# Nanobody designs against a Planococcus antarcticus glutaredoxin domain

The binder covered a surface of loops and short helical stretches on a glutaredoxin domain-containing protein from Planococcus antarcticus, including its cysteine-glycine-proline-cysteine motif. All structures and effects here came from a prediction model and may not reflect real binding.

Target sequence: MKISVYTQTGCGPCKLFKMWLRVEEILYEEKNISENKDYLEEFLAFKAKGVPFTLIEEEGHQTQYVGATSTLKNELRRRKEAKQPKL

Starting nanobody: QVQLQESGGGLVQAGGSLRLSCAASGRTFSIDIMGWYRQAPGKERELVATIDRGGVTEYADSVRGRFTIARDNAKNTVYLQMNSLNPEDTAVYYCNAQILNPREDVYDFYWGQGTQVTVSS

Numbering runs sequentially along each chain, not by an antibody scheme. At the start, the binder's CDR3 loop lay across target Q8, C11, P13, K49 to V51 and A68, while its framework met the target from S34 to L44. Each round made swaps in the baseline, the best binder so far.

## Round 1

I33->E in CDR1, with D105->Y and V106->I in CDR3, was predicted to weaken binding. Binder E33 remained marginal, and Y105 kept the backbone hydrogen bond to target A68. The larger I106 shifted from target V51 toward K49 and V66, and binder E104 lost its own bond to A68, suggesting a displaced loop.

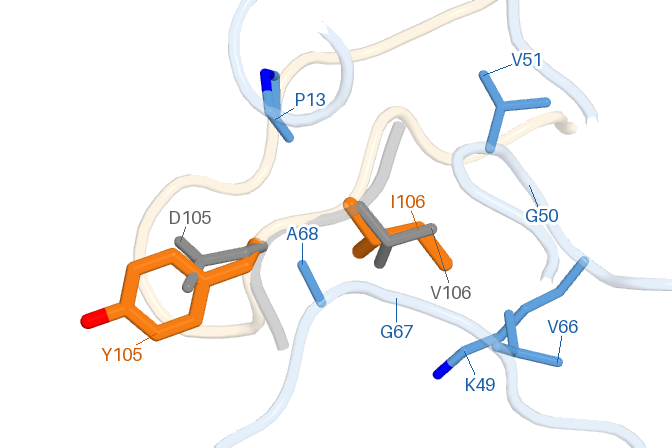
V106->I and D105->Y near target V51, V66 and A68, with old side chains gray, new ones orange and target residues blue. Each close-up shows one of several predicted models, with close polar atoms joined by dashes; a bond that most other predictions lack is treated as absent in the text.

## Round 2

Predicted binding weakened sharply with E58->Y in CDR2, D108->M and F109->S. Binder F109 had packed against target Q8, I33, F43, G50 and V51, whereas the small, polar serine kept only the backbone bond to K49. Salt bridges from binder 104 and 108 to target K49 also went, and Y58 made only glancing contact.

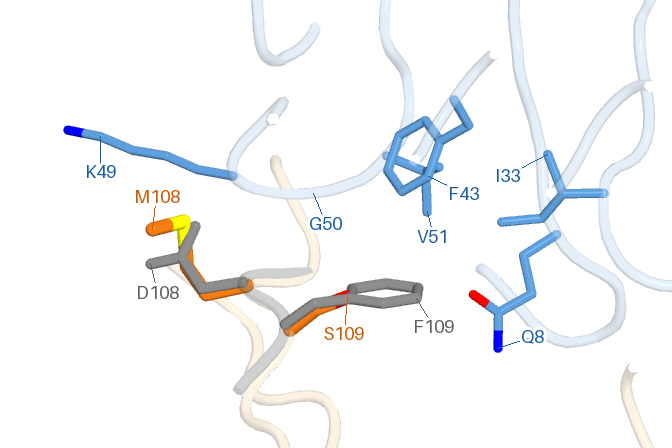
F109->S and D108->M near target I33, F43 and K49.

## Round 3

Q98->R, Y107->E and D108->G were predicted to weaken binding greatly. The old side chains had hydrogen-bonded to target Q8, covered C11 and P13, and paired with K49, respectively. The variant had no reliable placement, so its contacts could not explain the loss.

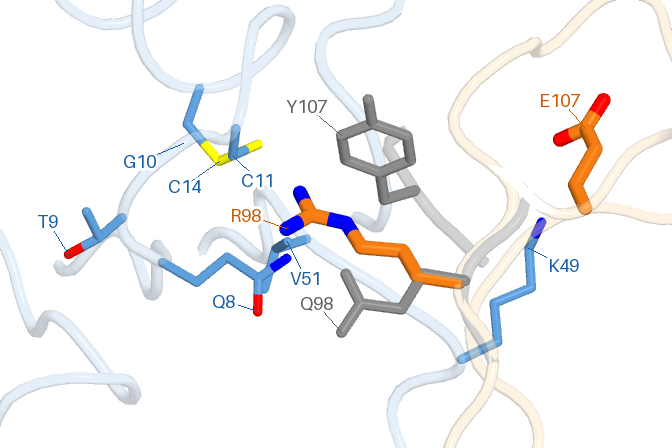
Y107->E and Q98->R, overlaid on the baseline pose, near target Q8, C11 and V51.

## Round 4

Combining Q98->R, V106->N and F109->I also weakened predicted binding severely. No dependable pose emerged. Polar asparagine may have suited the surface at target V51 poorly, and branched isoleucine may have fitted badly against F43.

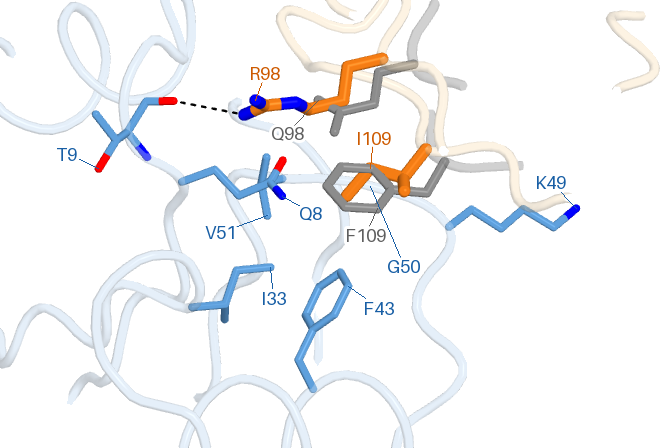
F109->I and Q98->R near target Q8, F43 and V51.

## Round 5

V106->Y, Y107->W and D108->W were predicted to weaken binding. Binder Y106 left target G50 and V51, W107 traded P13 for G10, and W108 packed against K49 without a salt bridge. Binder E104 lost its links to target K49 and A68, so the large rings may have crowded the loop.

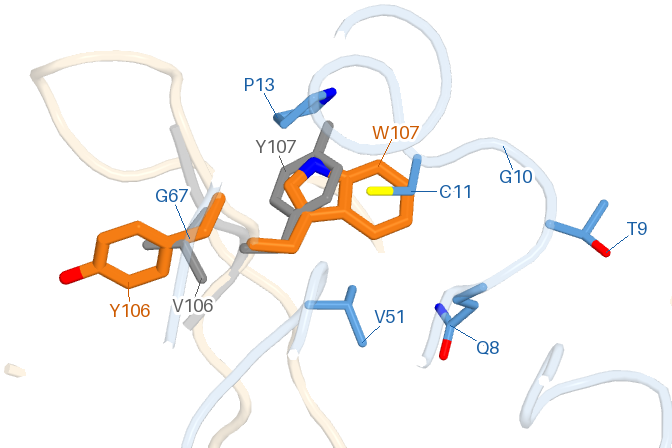
Y107->W and V106->Y near target G10, C11 and G67.

## Round 6

V106->A, Y107->A and F109->M were predicted to strengthen binding and became the baseline. Both alanines gave up packing, but the backbone bond from binder 107 to target V51 survived. Flexible, hydrophobic M109 still reached target I33 and F43. Binder I33 gained contact with target G10, and binder Y37 hydrogen-bonded to Q8, so a slimmer loop may have let the nanobody settle better.

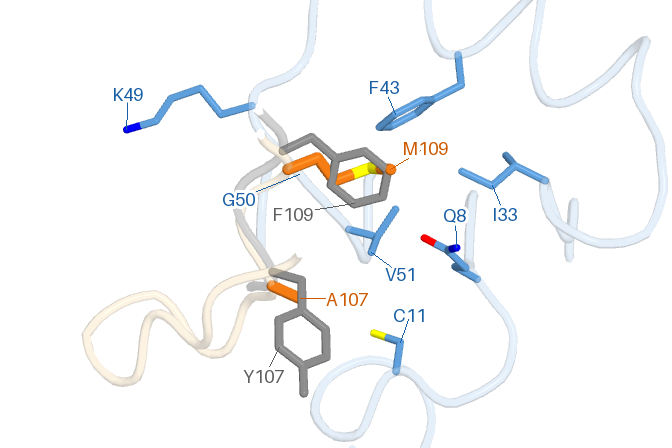
F109->M and Y107->A near target C11, I33, F43 and V51.

## Round 7

A large predicted weakening followed T50->S, D105->I and A106->Y. Binder T50 had only grazed target Q8, while D105 had bonded to the A68 backbone. The new pose was uncertain, though tyrosine at 106 had also been part of the weaker round 5 design.

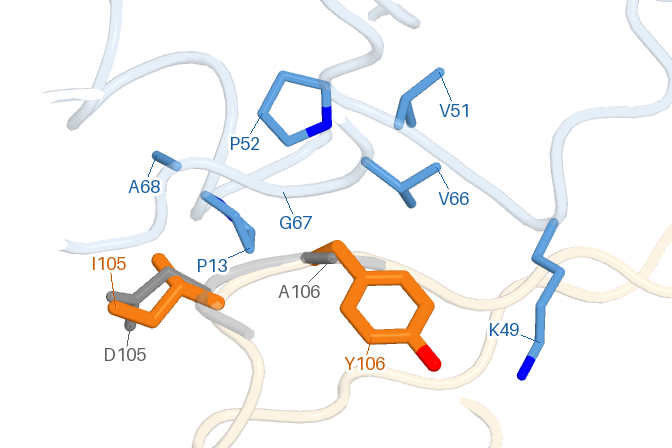
D105->I and A106->Y near target V51, G67 and A68.

## Round 8

With E104->L, D105->I and A106->P, binding was predicted to be much weaker. The model could not place the binder reliably. Branched isoleucine and rigid proline may have hindered the backbone shape that let binder 104 and 105 bond to target A68.

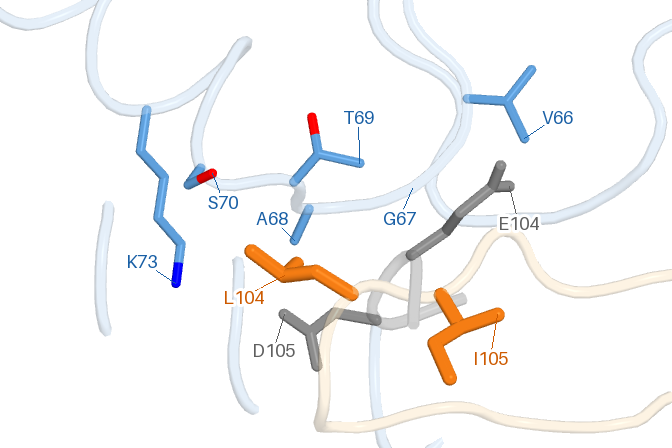
E104->L and D105->I, overlaid on the baseline pose, near target A68 and T69.

## Round 9

E104->I, A106->R and A107->L weakened predicted binding. Binder I104 kept its predecessor's contacts, R106 packed along target K49, G50, V66 and G67, and L107 reached C11. Binder M109 moved from target I33 to V51. The added packing brought no net benefit, perhaps because it shifted the loop or put a positive charge beside target K49.

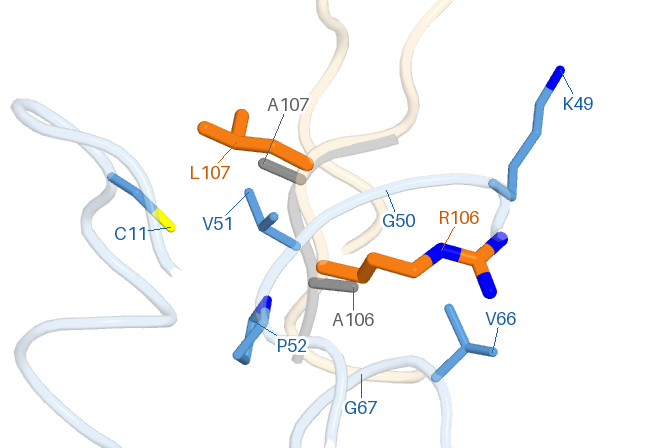
A106->R and A107->L near target C11, K49 and V66.

## Round 10

E58->Y, Q98->E and A106->G were predicted to weaken binding substantially. Binder E58 had rested against target T9, and Q98 had hydrogen-bonded to Q8. Without a trustworthy pose the cause stayed open, although, like arginine earlier, glutamate brought a charge to binder 98.

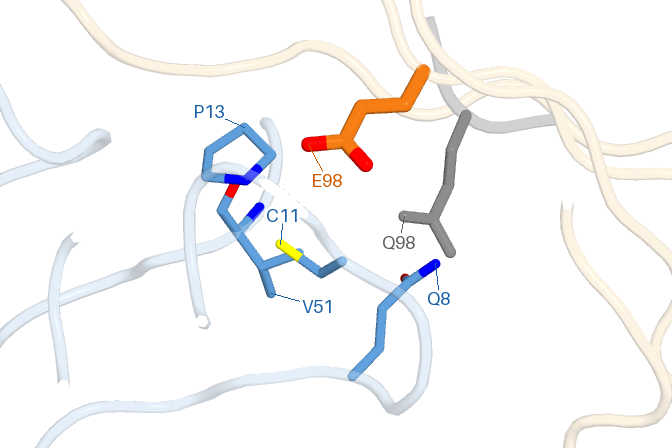
Q98->E near target Q8, C11 and V51.

## Round 11

L100->N, D105->N and D108->Y left predicted binding about unchanged, and the baseline stayed. Binder N105 added a hydrogen bond to the target A68 backbone, and Y108 packed against K49 and V66, where D108 by now made little contact. Binder N100 loosened from target P13, and contacts with target G10, S34 and T69 disappeared, plausibly cancelling the gains.

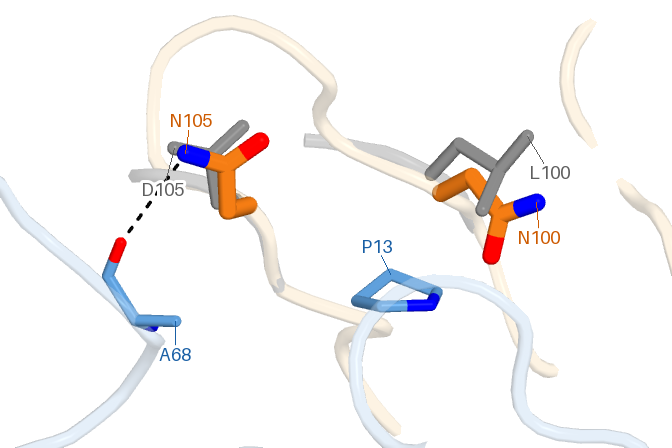
D105->N and L100->N near target P13 and A68.

## Round 12

For I33->K, L100->K and E104->P, the model predicted far weaker binding. It offered no convincing pose. The lysines replaced hydrophobic contacts with target G10 and P13, and proline lacks the backbone NH that binder 104 may have used to bond to target A68.

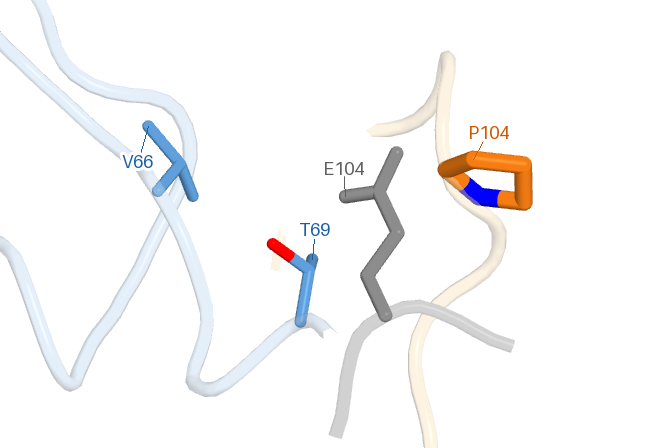
E104->P, overlaid on the baseline pose, near target V66 and T69.

## Round 13

A107->Q, D108->N and M109->A were predicted to weaken binding heavily. The placement was unreliable, but alanine was probably too short to reach target I33 and F43 as binder M109 had, echoing serine in round 2.

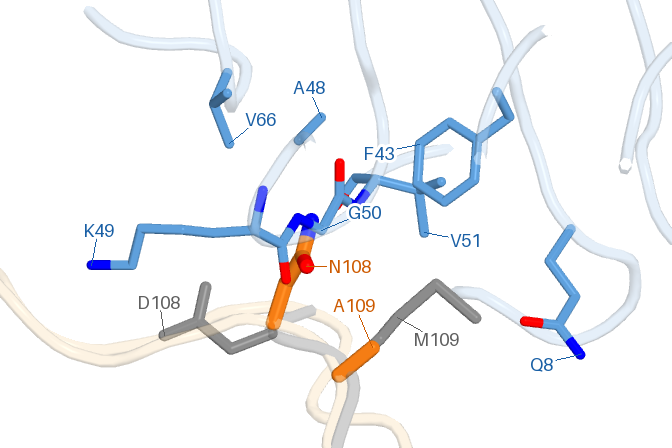
M109->A and D108->N, overlaid on the baseline pose, near target F43, K49 and V51.

## Round 14

Predicted binding fell steeply with I33->N, A106->W and A107->Q. Binder N33 hydrogen-bonded to the target G10 backbone, Q107 packed against C11 and P13, and W106 spread over V66, G67 and T69. Binder E104 lost both target A68 and T69, suggesting that the tryptophan displaced it.

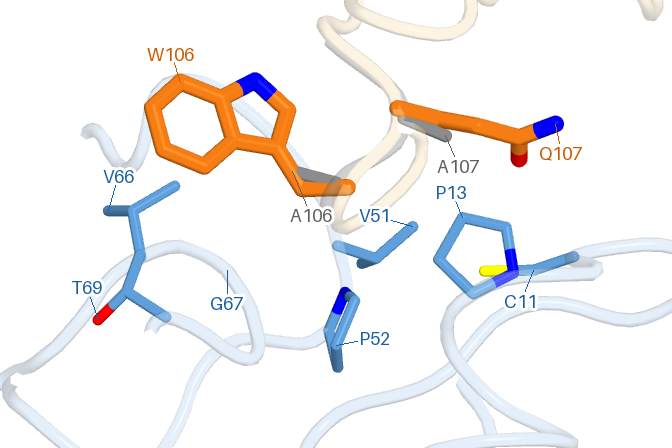
A107->Q and A106->W near target C11, P13, V66 and T69.

## Round 15

Q98->L, E104->G and D105->G strengthened predicted binding and were carried forward. Binder L98 replaced a hydrogen bond to target Q8 with packing, and binder Y37 lost its bond there too. G105 kept the backbone bond to target A68, while G104 only brushed the surface. The contacts did not explain the gain, though glycine may have eased strain in the loop.

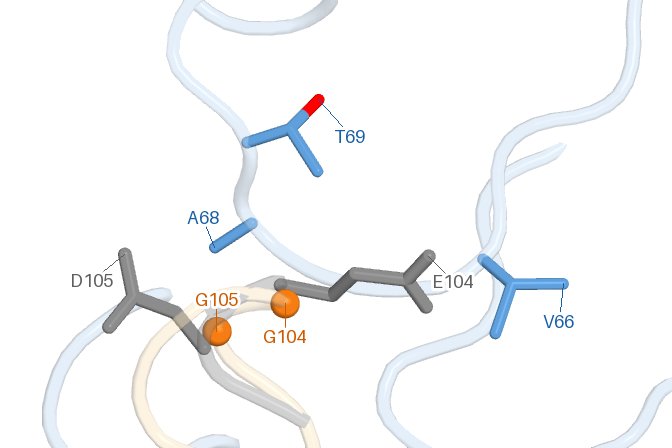
D105->G and E104->G near target V66, A68 and T69.

## Round 16

I33->Y, E58->N and G104->K made no appreciable difference to predicted binding and were not kept. Binder Y33 extended from target G10 to T9, K104 restored the backbone bond to A68, and N58 lost a faint contact. Binder N96 newly bonded to target Q8 and binder W111 reached L40, without net benefit.

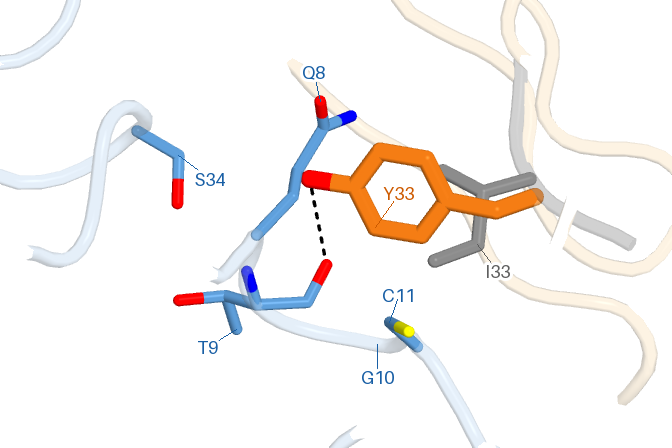
I33->Y near target T9 and G10.

## Round 17

L100->W, G104->D and D108->M were predicted to strengthen binding, giving a new baseline. Where leucine had packed only against target P13, the broad ring of binder W100 covered C11, G12 and P13. D104 regained the backbone bond to target A68, and M108 lay against K49, probably along its hydrocarbon stem. Any of these could have contributed.

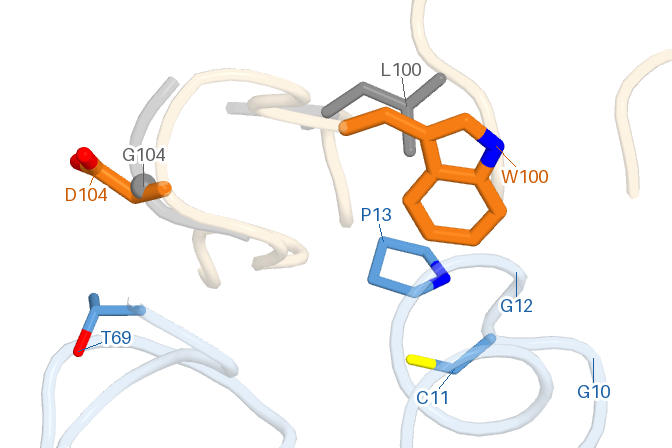
L100->W and G104->D near target C11, G12, P13 and T69.

## Round 18

D104->P, A107->G and M108->V were predicted to weaken binding considerably. Binder P104 lost the backbone bond to target A68, G107 lacked the methyl group that had come to rest on P13, and the shorter V108 hardly reached K49. Packing of binder L98 on target Q8 and of M109 on V51 also disappeared.

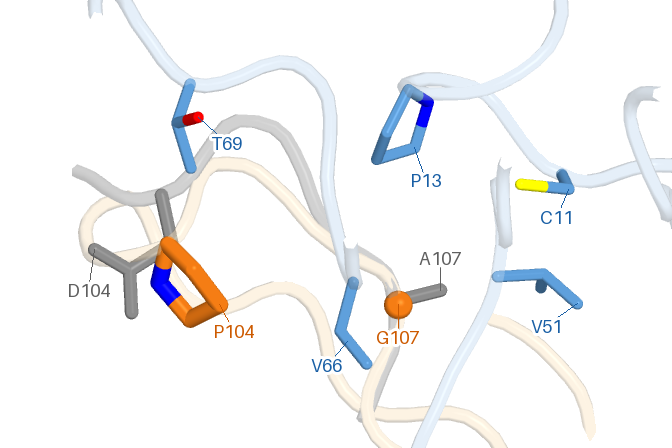
A107->G and D104->P near target P13, V51 and T69.

## The final design and what the target wants

The round 17 design was the best overall, predicted to bind much more strongly than the start, with a confidently modelled interface. It carried Q98->L, L100->W, E104->D, D105->G, V106->A, Y107->A, D108->M and F109->M, all in CDR3.

Final nanobody: QVQLQESGGGLVQAGGSLRLSCAASGRTFSIDIMGWYRQAPGKERELVATIDRGGVTEYADSVRGRFTIARDNAKNTVYLQMNSLNPEDTAVYYCNALIWNPRDGAAMMYWGQGTQVTVSS

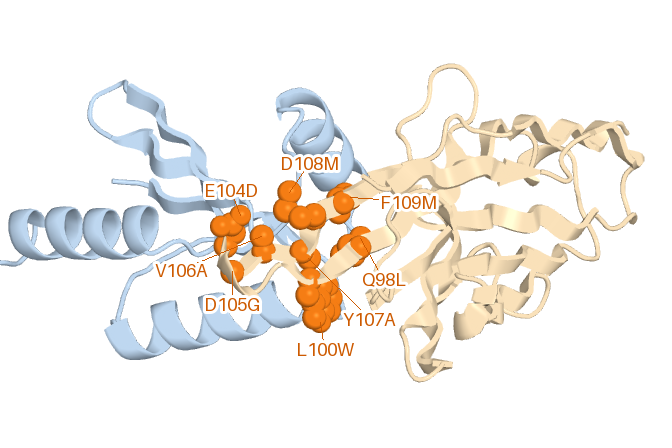
The whole final complex, target pale blue and binder pale orange, with side chains that differ from the start as orange spheres.

Because swaps came in groups, preferences at single positions remain inferences. The predictions favored a CDR3 held by backbone hydrogen bonds from binder 104 and 105 to target A68, 107 to V51, and 109 to K49. Its middle did best with small residues: glycine at 105 and alanine at 106 and 107. Position 104 accepted glycine, aspartate or lysine.

Hydrophobic side chains were favored on either side: binder L98 on target Q8, W100 over C11 to P13, M108 along K49, and M109 against I33, F43 and V51. The starting salt bridges to target K49 were dispensable. The framework contacts with target S34, K37, L40, E41 and L44 persisted, but those binder residues were never varied.

The predictions disfavored designs with a charge at binder 98, proline at 104, bulky residues at 106 or 107, glycine at either of those positions, or a small side chain at 109.